# A minibinder against a Bet v I/Major latex protein domain

The target was a Bet v I/Major latex protein domain-containing protein from Pentapetalae.

Target sequence: MAKIEKMEVKTQIKSSSDKFFEILRSKTYLLPKICPEIINDIQTIQGDWGTIGSVRQWTYVAGNCEKIKERIEAIDEKTRSITFNFLEGDVLNYYKSYKASLEVTTMDEVSLAKWTLEYEKKDDHIPPPHKYLELLANFNKAVDSYLLKTKA

Starting binder: GKKKTKKQIKSIIKKVEKQLDKSDGDFSLLTLAYEDDDGIPVIDVIRVDAELLSKMAKKLKKKLKDGNVDSLDDIIDDLLELSDEYFKENQ

Every structure and outcome here came from computational prediction, and binding was never measured.

## The binder's second strand

The first candidate carried R47→L. Binder R47, on the second strand, made a backbone hydrogen bond to target Q12 and lay against K14. It scored far below the starting design, and no reliable binding arrangement emerged. Leucine may have lacked the reach or polar tip suited to this charged patch.

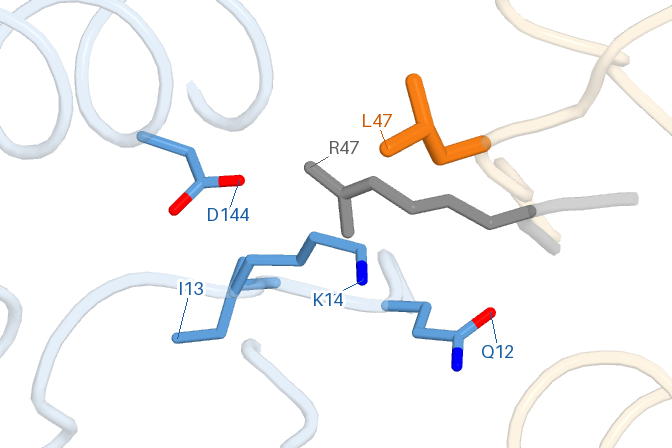
R47→L near target Q12, I13, K14 and D144, with the old side chain gray, the new one orange and target residues blue. Here and below, any dashes link polar atoms that lie close in one sampled model; the text goes by what most predictions agree on, which may be fewer bonds.

Further back along the strand came I40→H, replacing an isoleucine that rested on target K6 and M7. This also scored far below the starting design, and the binder could not be placed with confidence. A polar ring was probably a poor match for methionine and the hydrocarbon stem of lysine.

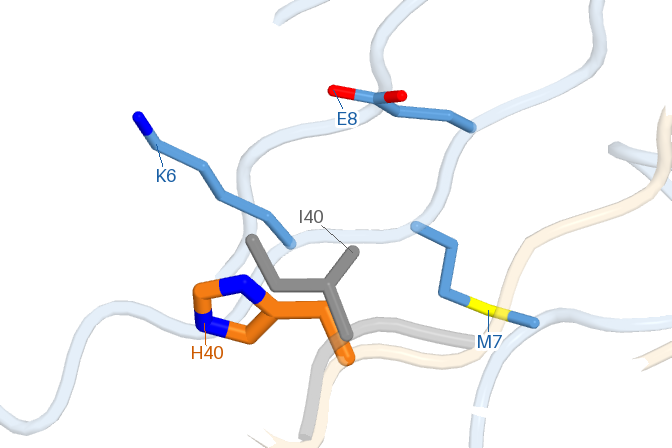
I40→H, laid onto the earlier design's pose, beside target K6, M7 and E8.

The next candidate combined I43→L and R47→Y. Binder I43 paired its backbone with target E8 and K10 and touched V9 and L133, while R47 met Q12 and K14. The combination scored above the starting design and became the current lead. L43 kept the isoleucine's contacts and added target E134. Y47 kept the backbone bond, leaned on both Q12 and K14, and hydrogen-bonded to D144. Tyrosine offers a broad face and a polar tip, which may have suited this patch, but neither change could be credited alone.

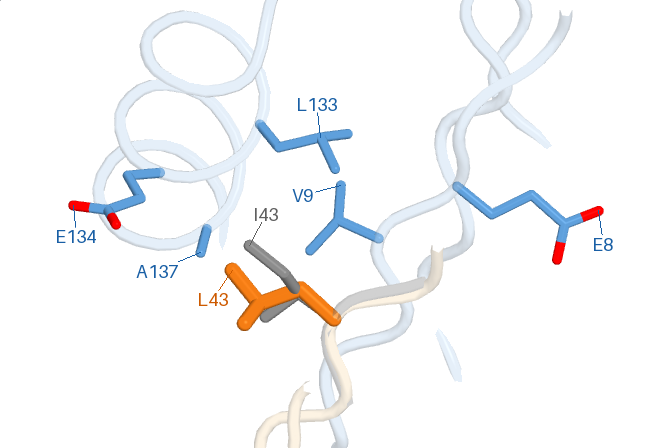
I43→L among target E8, V9, L133, E134 and A137.

## The third helix and the target's loop

D84→S altered the binder's third helix. The aspartate nestled against target residues M107 to V110 and hydrogen-bonded to the backbone of D108, E109 and V110, despite the nearby negative charge of D108. The candidate scored below the current lead. Serine only grazed D108 and E109. A carboxylate can accept bonds from several backbone NH groups at once, and that grip apparently outweighed the repulsion.

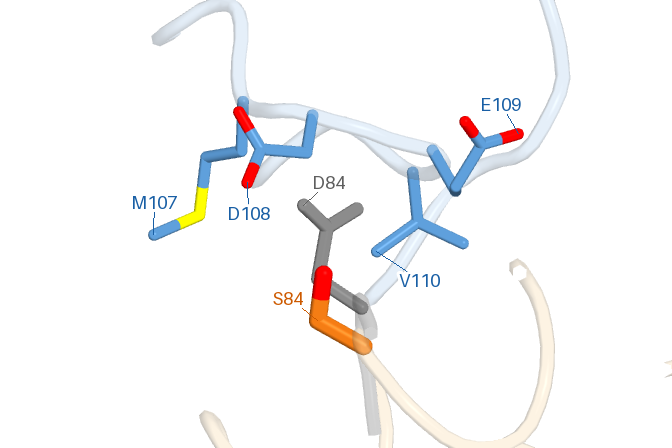
D84→S facing target M107, D108, E109 and V110.

One turn along, F87→R replaced a ring that lay on target E109 and V110. The result was about level with the current lead, which stayed in place. Arginine kept both contacts and hydrogen-bonded to target Q12. Elsewhere, binder P41 reached target H130, while Y34 lost its hydrogen bond to target K10. The gains and losses may have cancelled.

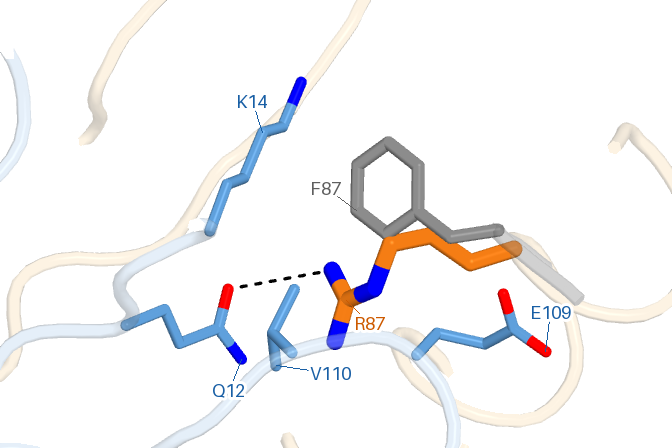
F87→R with target Q12, K14, E109 and V110.

S83→V removed a binder hydroxyl that hydrogen-bonded to target Q12. This candidate scored above the current lead and replaced it. Valine only brushed Q12 and V110, and binder D36 no longer sat close to the like-charged target E8. A small nonpolar group may have suited the space beside V110, though such light contacts did not really explain the gain.

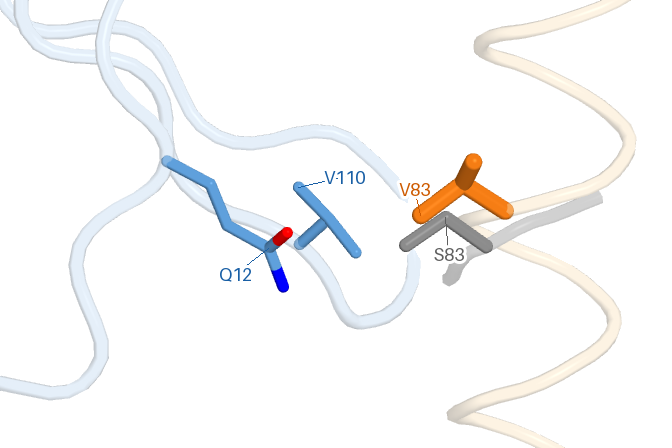
S83→V beside target Q12 and V110.

## The middle of the paired strand

L43→F put a ring in place of the leucine, which touched target V9 and L133 and paired its backbone with E8 and K10. It scored far below the current lead. Phenylalanine nevertheless kept those contacts and added target H130, while binder D36 returned to the vicinity of E8. The ring may have been too bulky for the space between the target's strand and helix, although the contacts alone did not establish that.

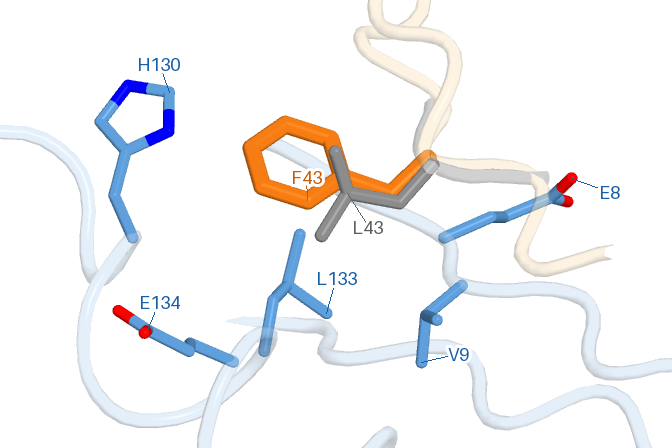
L43→F among target E8, V9, H130, L133 and E134.

Next door, D44→E lengthened a binder side chain that formed a salt bridge with target K10. The candidate scored below the current lead. Glutamate lay against K10 without making the bridge, the bond from binder Y34 to K10 disappeared, and L43 slipped off target V9. Binder I40 and V42 gained contacts with E8 and K10, respectively, and D36 again approached E8. Holding a charge at the interface without a salt bridge was plausibly costly.

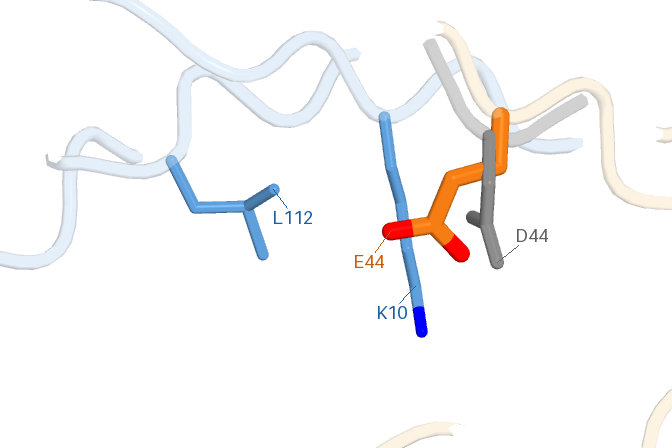
D44→E near target K10 and L112.

D44→L instead removed the charge from the aspartate that bridged to K10. It scored above the current lead and was carried forward. Leucine rested on K10, as binder V42 now did too. The Y34 bond was lost and D36 sat near E8, just as with glutamate, so those shifts could not explain the opposite outcomes. The lysine's long stem seemed to serve as a nonpolar surface, which leucine could cover without the cost of stripping water from a charge.

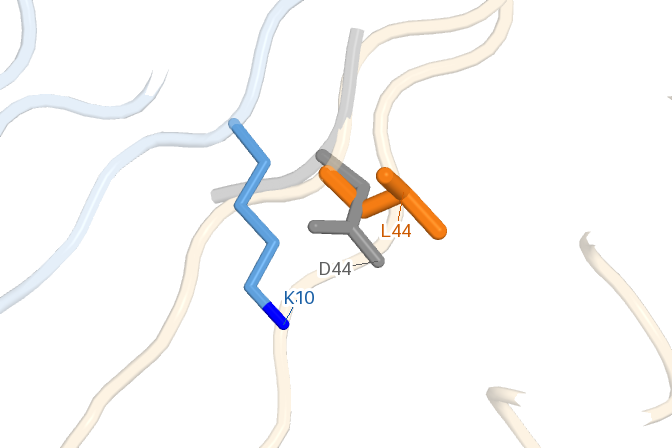
D44→L beside target K10.

## The third helix and the tail

L80→P and K88→P came together in one candidate. Binder L80 touched target M107, and K88 formed a salt bridge with D108. The pair scored far below the current lead, and the prediction gave no trustworthy complex. Proline cannot donate the backbone hydrogen bond that a helix needs, so the third helix was probably disrupted, though the cost could not be assigned to either change.

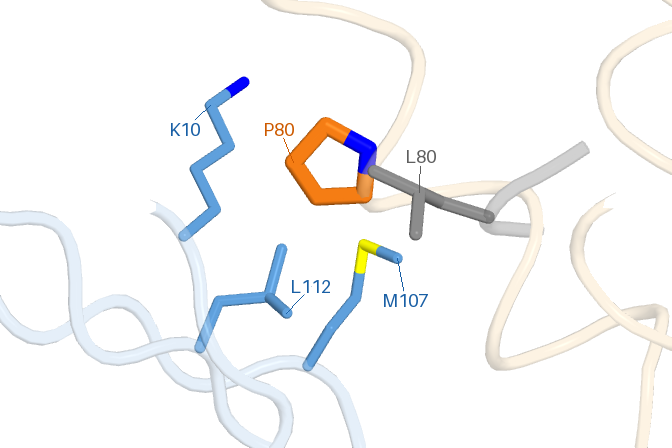
L80→P near target K10, M107 and L112.

At the binder's C-terminus, Q91→T shortened a residue that lay against target E109. It scored about the same as the current lead and was not kept. Threonine made only glancing contact with E109, suggesting that this end contributed little.

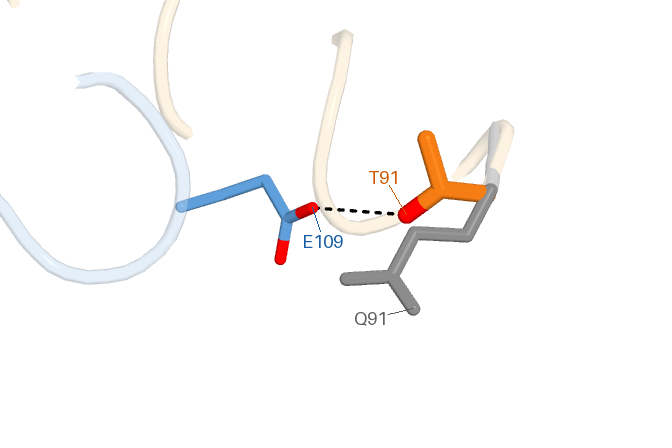
Q91→T beside target E109.

## Nonpolar side chains on the strand and helix

Another candidate paired I40→V with L43→V. Binder I40 covered target K6 and M7, while L43 touched V9 and L133 and bonded through its backbone to E8 and K10. It was roughly even with the current lead, which was retained. V40 kept both partners, V43 kept the backbone bonds and V9 but lost L133, and binder F87 picked up target E109. Smaller aliphatic side chains seemed tolerable, at least in this combination, perhaps because the strand pairing survived.

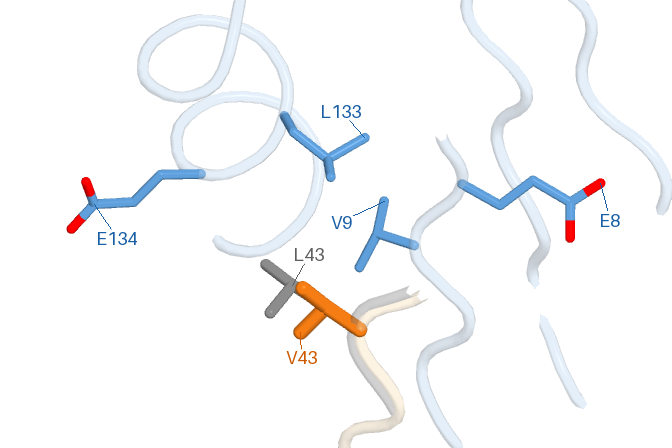
L43→V with target E8, V9, L133 and E134.

L80→M replaced the helix leucine that touched target M107. There was no clear difference from the current lead, and the change was dropped. Methionine held on to M107 and also reached L112, but the added contact brought no evident benefit.

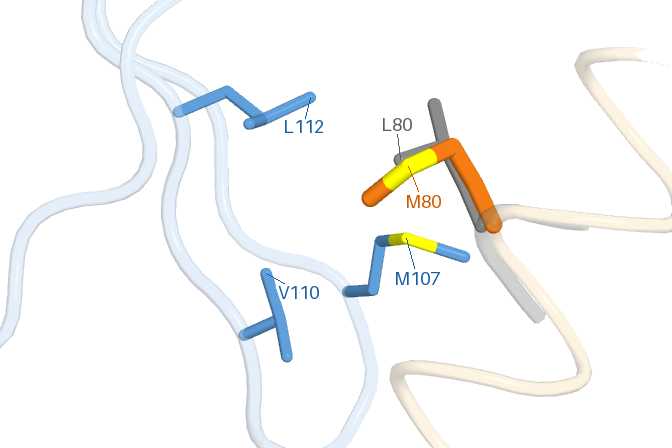
L80→M near target M107, V110 and L112.

L44→I swapped the leucine on target K10 for its isomer. The candidate scored on a par with the current lead and did not displace it. Isoleucine also rested on K10, while binder V42 lost that contact, D36 moved away from target E8, and F87 gained E109. Nonpolar character apparently mattered more here than exact branching.

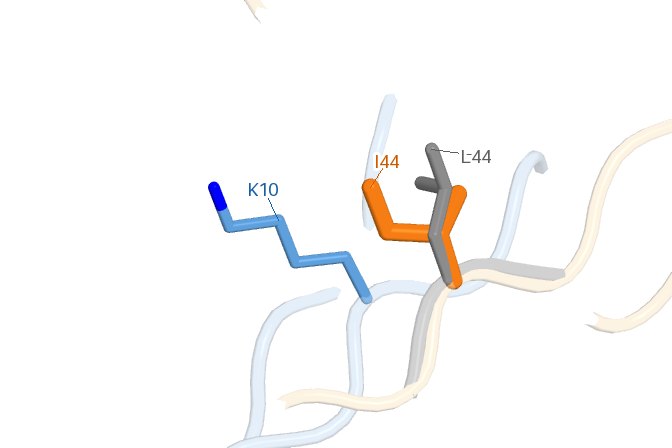
L44→I beside target K10.

V45→T added a hydroxyl to a binder residue that touched target T11 and made backbone bonds to K10 and Q12. This too left the outcome essentially unchanged and was not adopted. Threonine preserved those interactions, although binder L43 lost target V9 and F87 gained E109. Its valine-like shape probably suited the strand equally well.

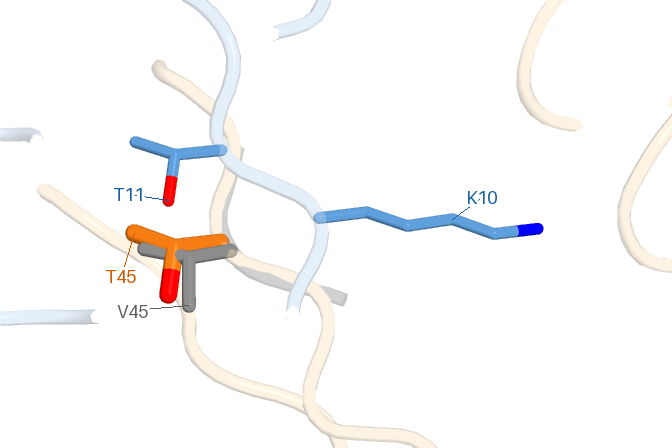
V45→T with target K10 and T11.

## The overall interface

The best design carried I43→L, D44→L, R47→Y and S83→V. It scored far above the starting design, and its interface was predicted with confidence. The contacts first seen from binder L43 to target E134 and from Y47 to D144 were no longer present.

Final binder: GKKKTKKQIKSIIKKVEKQLDKSDGDFSLLTLAYEDDDGIPVLLVIYVDAELLSKMAKKLKKKLKDGNVDSLDDIIDDLLELVDEYFKENQ

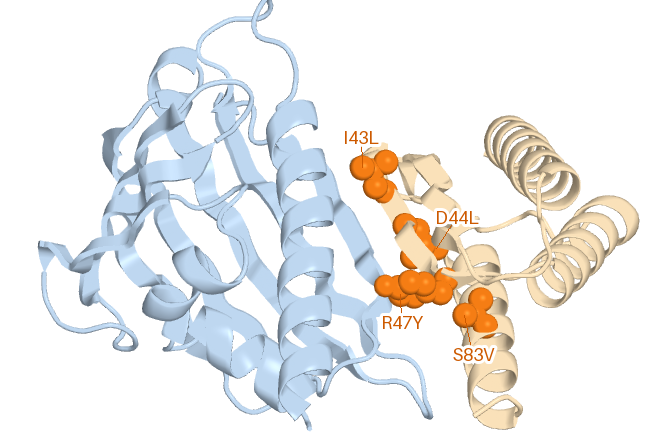
The final complex, with the target pale blue, the binder pale orange and side chains that differ from the start shown as orange spheres.

The predictions favored a binder strand paired with the target's, through backbone bonds from binder positions 41, 43, 45 and 47 to target E8, K10 and Q12. They favored aliphatic side chains at 40, against K6 and M7, and at 43, against V9 and L133. At 44, leucine or isoleucine over K10 was preferred to an acid. Position 45 accepted valine or threonine, and 47 accommodated arginine or tyrosine, both long with polar tips.

On the helix, the predictions favored aspartate at 84 to hold the backbone of the target's D108–V110 loop, and valine over serine at 83. Positions 80, 87 and 91 tolerated the single changes tried there. The predictions argued against histidine at 40, phenylalanine at 43, glutamate at 44, leucine at 47, serine at 84 and the pair of prolines in the third helix.